The target is a putative peptidoglycan binding domain-containing protein from Alcanivoracaceae.

Target sequence: MDIDSQVSASAFGRLVNISQQAVSKHVADGHLRKSGTLAEWLFDYCEHLRVQAAGRGGDKQADLAAAKTEEAQVKAALGRLAYNEKLGTLVIADDAAQAVVNWAAYANREIRGAVERLRQALEKEHGISIDASTLSDVVEPAIERIGEFAGDVAEGLTDSSE

Starting minibinder: NEEEDRELQAQIIGNFAYQLAKARSGDEAEEIFEKVVKKYEGNKAAEPALKDARKMYEISKAIFDADDDN

Co-folded model of the target and the binder:
């Protein structure tokens, strides 16, 4: 779930462990804006909890403890969401295909770097001049095969059968 | 069903490719690969993704191993 995506009262309630009815009441009471992204509603809810903790009379220590508990639960929910975005947002086929292509670009960049380092080392060790294309031409078939493999994998991920 | 299998495979290979592109050594690449294999061991729906992950891992490890030898 993208933190910048619109969120329903039901989905938000599951995230912060309150009922959908409680979320709707917070919107009605002005504690959450009328519609918002997940990030916006999390911000509004945390601000509500901070105000609640600061403004309660009577048993201030119990009120503070309760507000801190809810804030910790919201922070834990934010952590799970950010963690899932790093590990789980790649479940969309297009994002997975792009990750494979990015890996191939990374691997090929590492190969080209290694070849250039080898060329420079040989020139220094033997006191010779090696044309830039001499060694790079040796690895170009491997670079092409890696790109073809990555393309095949990416195509398989995004191919929608009729 | 086939749609659920494809979603699982995309999740596996996409997360693996993302992590593998951040690996800085053959040992890191191996650790990433071993975790995904262990997590999905025996899962028939995951086998196509694991096959591709193995090839990606072998390529990355070979690159790191060649670089370490100089």
């Amino acid at each position: 779930m993208d933190i910048d995506s619109q969120v329903s009262a039901s989905a938000f309630g599951r995230l912060v462990n309150i009922s959908q009815q409680a979320v709707s009441k917070h919107v009605a009471d002005g504690h959450l804006r009328k519609s918002g992204t997940l990030a916006e509603w999390l911000f509004d809810y945390c601000e509500h909890l901070r105000v609640q903790a600061a403004g309660r009379g009577g048993d201030k220590q119990a009120d503070l403890a309760a507000a801190k508990t809810e804030e910790a639960q919201v922070k834990a929910a934010l952590g799970r969401l950010a963690y899932n975005e790093k590990l789980g947002t790649l479940v969309i086929a297009d994002d997975a295909a792009q990750a494979v292509v990015n890996w191939a670009a990374y691997a090929n960049r590492e190969i080209r770097g290694a070849v250039e380092r080898l060329r420079q080392a040989l020139e220094k060790e033997h006191g010779i001049s090696i044309d830039a294309s001499t060694l790079s031409d040796v690895v170009e078939p491997a670079i092409e095969r890696i790109g073809e493999f990555a393309g095949d994998v990416a195509e398989g991920l995004t191919d929608s059968s009729e | 069903n086939e749609e659920e299998d494809r979603e699982l495979q995309a999740q596996i290979i996409g997360n693996f490719a993302y992590q593998l592109a951040k690996a800085r050594s053959g040992d890191e690449a191996e650790e990433i690969f071993e975790k995904v294999v262990k997590k999905y061991e025996g899962n028939k729906a995951a086998e196509p993704a694991l096959k591709d992950a193995r090839k990606m891992y072998e390529i990355s490890k070979a690159i790191f191993d060649a670089d370490d030898d100089n």

All structures here are predictions, and every effect on binding is inferred from how the modelled interface rates, with nothing measured.

The first variant is R6Q+I59L. Binder R6 grazes target D159, while I59, in the binder's third helix, rests against target W103 and I146. The calculation strongly disfavors the pair, and the starting design remains the parent. No reliable complex emerges. Leucine may fit less well than the beta-branched isoleucine, but the two swaps cannot be separated.

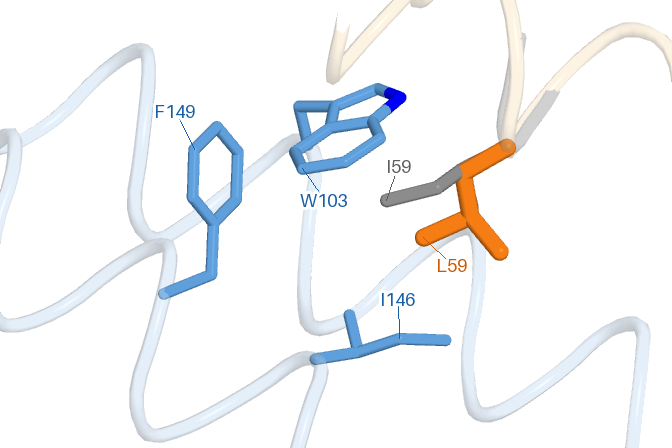
I59L near target W103, I146 and F149, with the variant laid onto the earlier design's pose (old side chain gray, new one orange, target residues blue). The close-ups each come from a single predicted structure, whose polar contacts are dashed; the text counts only contacts that most of the models share.

A10L+A21L enlarges two alanines in the binder's first helix. A10 lightly contacts target A93, A96 and L157, and A21 lies against target W103. This variant is heavily disfavored. L10 meets target V91, A93 and L157, and L21 meets A99, N102 and W103, but the backbone hydrogen bond from binder A23 to target Y106 disappears. The added bulk may keep the helix from seating closely.

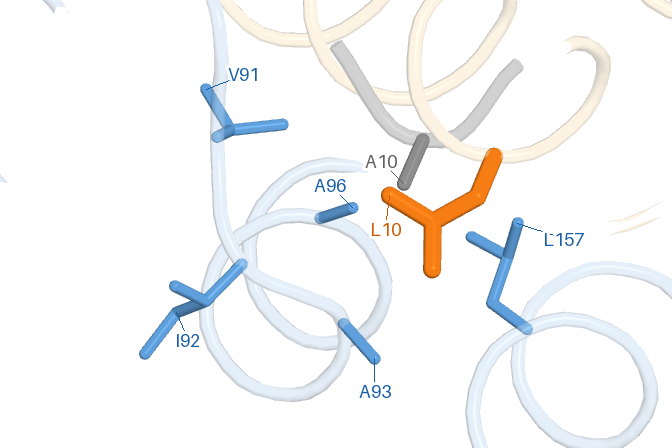
A10L among target V91, I92, A93, A96 and L157.

Q11I+I59W replaces binder Q11, which brushes target L90, and I59, which adjoins target W103 and I146. The calculation goes against it by a wide margin. I11 only skims target I92, while W59 keeps the old partners and adds F149. An indole may be too large for this site, though the contacts do not explain the drop.

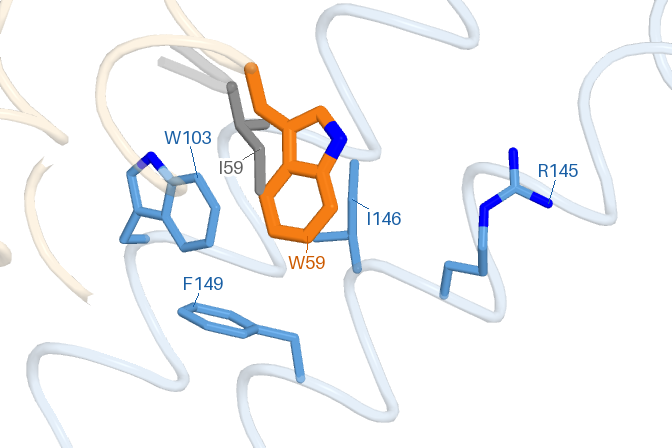
I59W with target W103, R145, I146 and F149.

S60T+D67L alters the third helix, where binder S60 hydrogen-bonds to target W103 and D67 forms a salt bridge with target R117. The variant is favored by the calculation and becomes the parent, carrying both swaps forward. T60 keeps the hydrogen bond while adding a methyl group, and L67 trades the salt bridge for nonpolar contact with target A114. Either could help, and an exposed ion pair often contributes little.

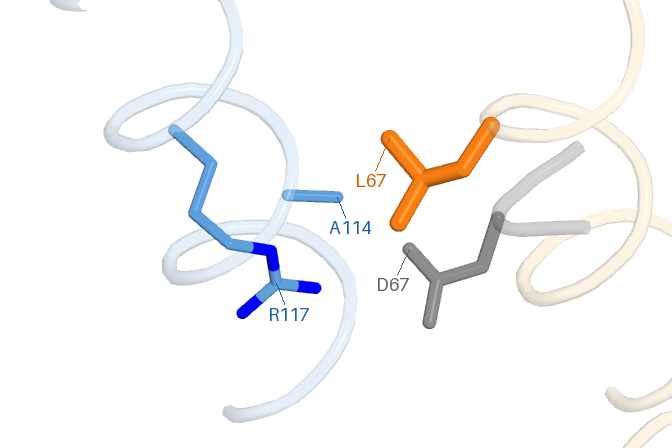
D67L beside target A114 and R117.

In A10P+L20R, binder A10 sits loosely by target V91, A93, A96 and L157, and L20 leans on target W103. The result is strongly disfavored, and the binder cannot be placed with confidence. Proline may disrupt the first helix, and arginine brings a charge to a hydrophobic contact.

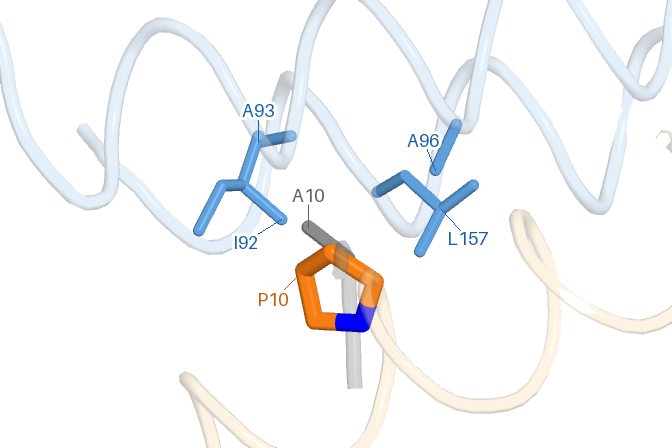
A10P near target I92, A93, A96 and L157.

Y18W+T60F changes binder Y18, in slight contact with target A99, and T60, the hydrogen-bond partner of target W103. The calculation disfavors this sharply and yields no dependable binding mode. Phenylalanine cannot make that hydrogen bond and probably crowds the site, although W18 may share the blame.

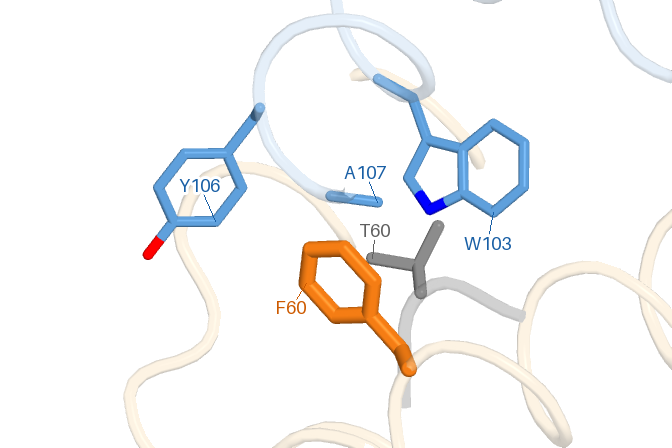
T60F next to target W103, Y106 and A107.

K55Y+L67K swaps binder K55, which lies along target F149, and L67, which contacts target A114. The calculation is essentially indifferent, so the parent stays. Y55 still meets F149, and K67 forms a salt bridge with target E110. Binder I13 and D52 gain contacts, but A21 loses target W103 and Y106, and A23 loses its hydrogen bond. These gains and losses may cancel.

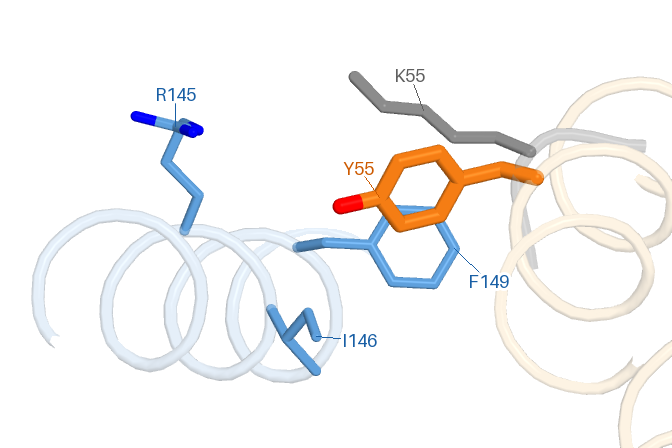
K55Y with target R145, I146 and F149.

In the parent, binder A21 nestles against target W103 and Y106, and I59 against W103 and I146. Changing both, as A21L+I59V, is disfavored. V59 keeps the same partners with a smaller side chain. L21 adds target N102, but the bond between binder A23 and target Y106 is again missing, which points toward leucine as a cause.

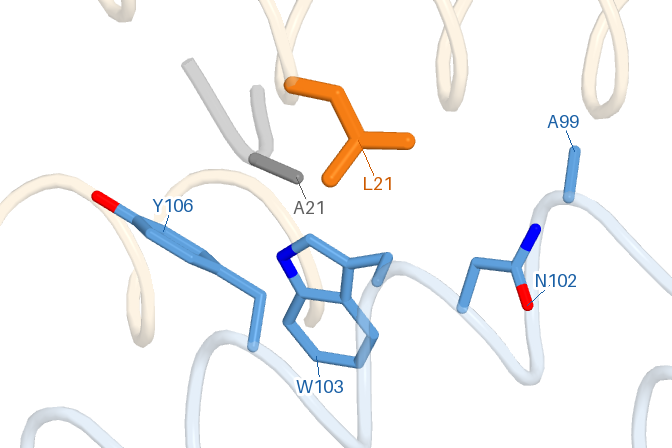
A21L beside target A99, N102, W103 and Y106.

Q19S+A21L pairs that leucine, at the same W103 and Y106 site, with a swap of binder Q19, which has no persistent target contact. The calculation disfavors this variant too. S19 stays clear of the target, L21 reaches target N102, and the A23 hydrogen bond is lost. That loss in all three L21 variants suggests that the branched side chain displaces the adjacent binder loop.

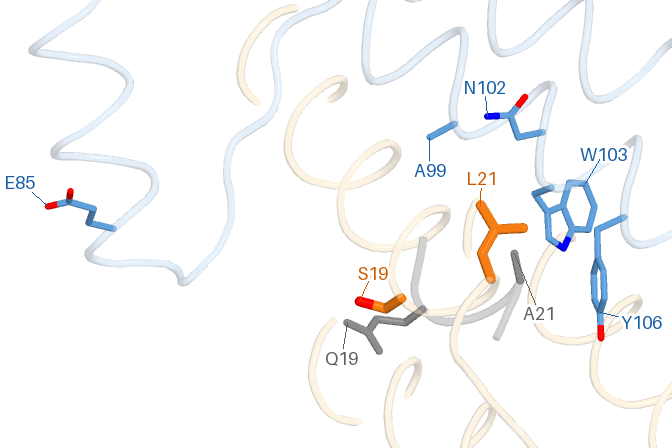
A21L+Q19S with target E85, A99, N102, W103 and Y106.

A21S+Y57F modifies binder A21, against target W103 and Y106, and Y57, which makes no lasting contact. It is neither favored nor disfavored, and the parent is kept. S21 retains both aromatic neighbors, F57 remains off the interface, and binder I59 picks up target F149. Serine is probably close enough to alanine in size to fit.

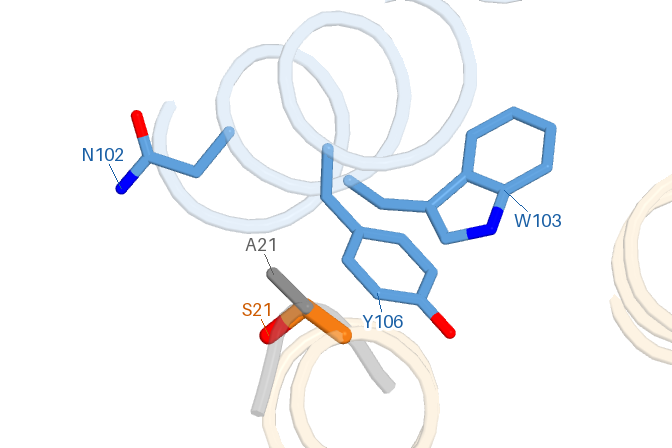
A21S near target N102, W103 and Y106.

A17F+A21Y puts rings in place of binder A17, set against target A99 and V100, and A21, set against W103 and Y106. The pair is heavily disfavored by the calculation. No credible complex forms, plausibly because two large side chains on one helical face block its approach.

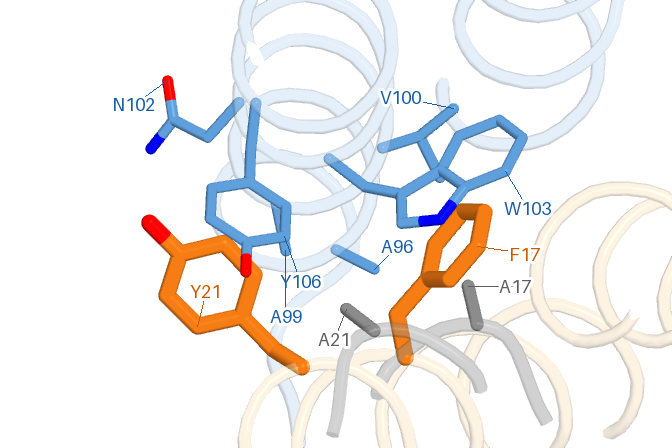
A17F+A21Y with target A96, A99, V100, N102, W103 and Y106.

E7Y+I63H replaces binder E7, which has no stable partner, and I63, which sits among target A107, E110 and I111. This is also strongly disfavored, with the binder's position left uncertain. The likelier cause is histidine, whose flat, polar ring is a poor substitute for isoleucine on a largely aliphatic patch.

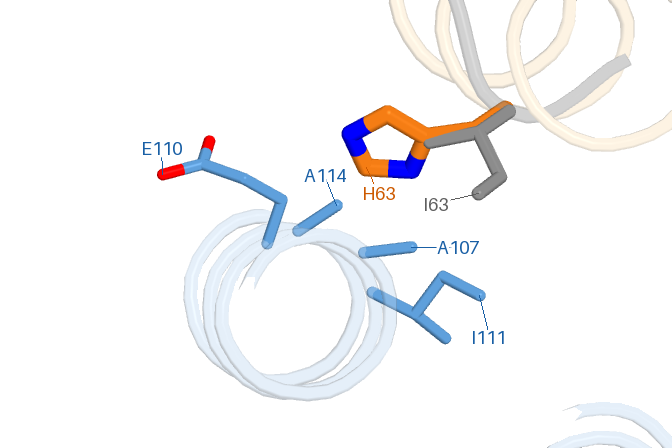
I63H among target A107, E110, I111 and A114.

Y18F+A21W concerns binder Y18, at the edge of target A99, and A21, beside target W103 and Y106. The calculation disfavors it by a large margin. F18 keeps its faint contact, but W21 meets only Y106, and binder I63 loses target E110. The indole probably cannot fit beside W103 and shifts the binder.

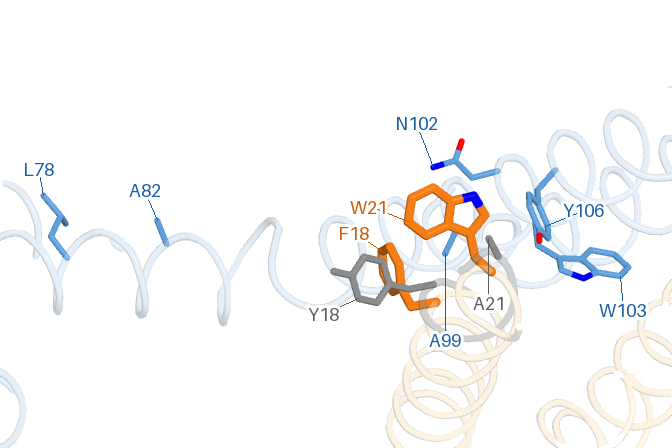
A21W+Y18F with target L78, A82, A99, N102, W103 and Y106.

Q19E+A21M again changes the unengaged binder Q19 and the alanine facing target W103 and Y106. The calculation shows no real preference, leaving the parent in place. E19 finds no partner, while M21 contacts target N102, W103 and Y106 without costing the A23 hydrogen bond. Flexible, unbranched methionine seems to adapt where leucine and rings do not, so size alone is unlikely to be the limit.

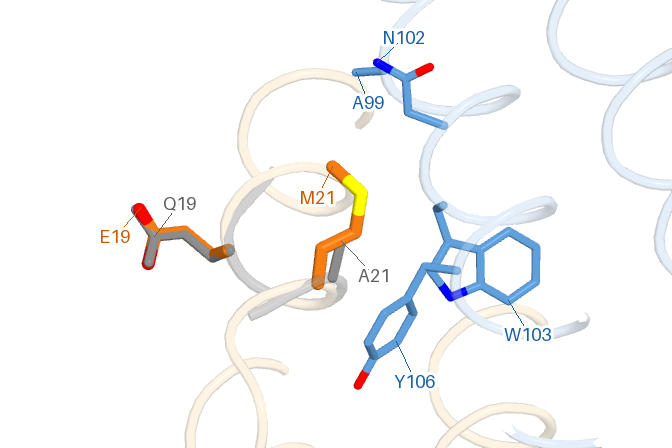
A21M+Q19E near target A99, N102, W103 and Y106, with the old binder laid onto the new pose.

E7N+M56Y alters binder E7, without regular contacts, and M56, which bridges target W103 and F149. The variant is sharply disfavored and gives no trustworthy complex. A rigid tyrosine may not fit between aromatics that methionine can mold to, though its effect is not isolated.

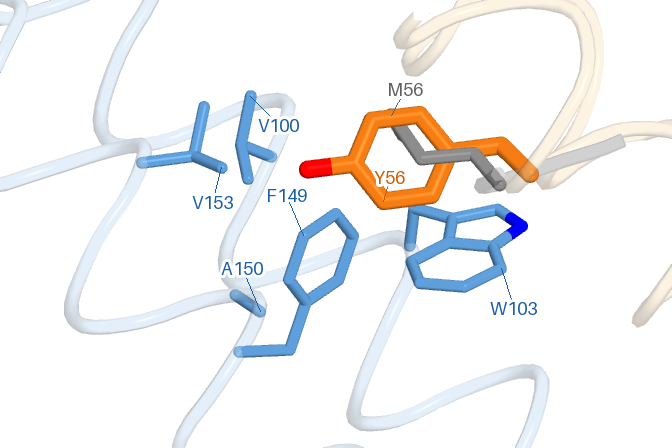
M56Y among target V100, W103, F149, A150 and V153.

Q19R+L67K introduces positive charges at binder Q19, which is free of the target, and L67, which rests on target A114. The calculation rates it about level with the parent, which is retained. R19 pairs with target E85 and K67 with E110, but K67 also lies near the like charge of target R117, and binder I63 loses E110. Repulsion and the cost of shedding water may offset the new salt bridges.

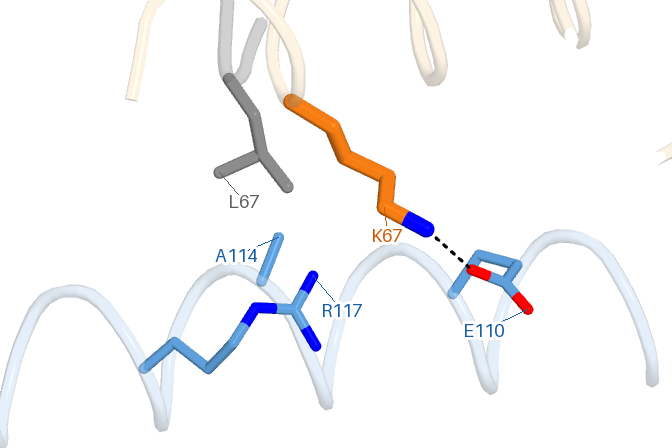
L67K with target E110, A114 and R117.

L20F+A23N changes binder L20, against target W103, and loop residue A23, whose backbone bonds to target Y106. It is strongly disfavored. F20 merely brushes W103 and Y106, N23 only grazes Y106, and binder A21 loses both aromatics. The larger side chains appear to lift this end of the helix away.

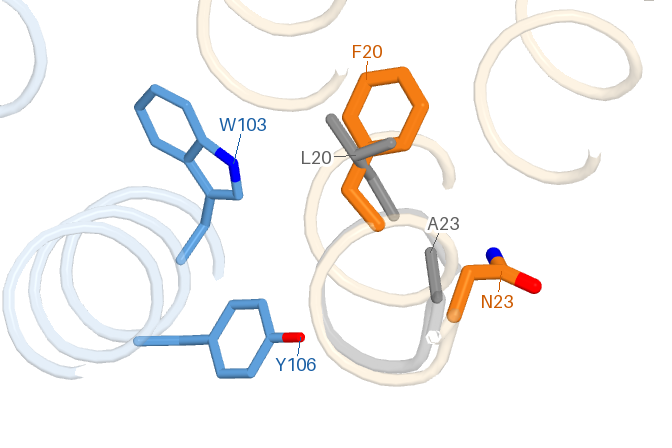
L20F+A23N beside target W103 and Y106.

E7R+L67S replaces binder E7, which lacks a consistent contact, and L67, next to target A114. The calculation favors this variant, making it the new parent. R7 lies against target T89 and I92, and binder A10 and Q11 now also engage I92, while S67 only lightly touches target A114 and R117. Arginine's long side chain may help anchor the start of the first helix, although neither swap is tested alone.

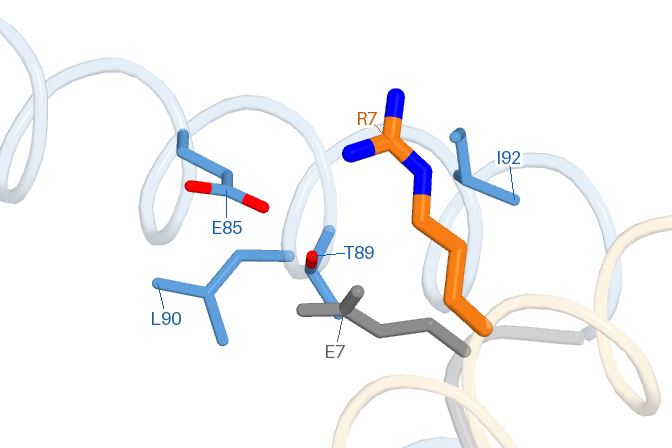
E7R near target E85, T89, L90 and I92.

This variant is the best overall. It differs from the start by E7R+S60T+D67S, is favored over it, and has a confidently predicted interface.

Final sequence: NEEEDRRLQAQIIGNFAYQLAKARSGDEAEEIFEKVVKKYEGNKAAEPALKDARKMYEITKAIFDASDDN

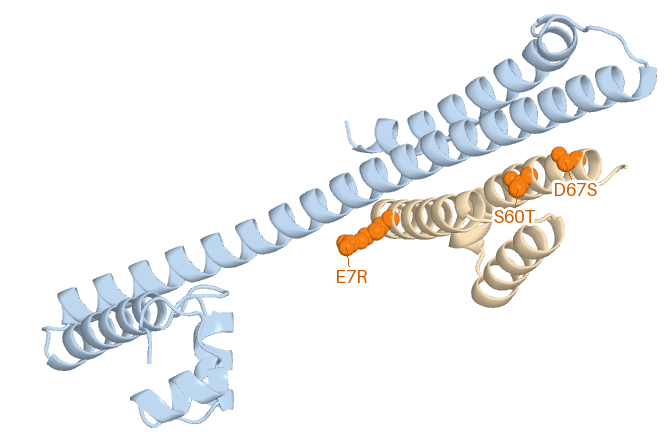
The final complex, with the target pale blue, the binder pale orange and side chains that differ from the start as orange spheres.

The predictions favor a binder that surrounds target W103 with closely fitting, mostly aliphatic side chains. In the first helix, that means leucine at binder position 20, alanine at 17 against target A99 and V100, and alanine at 21, where serine and methionine are tolerated. The backbone of binder A23 should stay within hydrogen-bonding reach of target Y106. In the third helix, the preferred set is M56 and I59 against target W103, F149 and I146, a small hydroxyl-bearing residue at 60 to bond with W103, and I63 on target A107, E110 and I111.

At the edges, the best model has binder R7, A10 and Q11 gathered around target I92. Binder position 67 accepts varied side chains, and added salt bridges bring no evident predicted gain. Because all swaps come in pairs, individual cautions are inferences, but the predictions argue against proline in the first helix, leucine at 21, arginine at 20, and rings at binder positions 17, 20, 21, 56, 59, 60 and 63.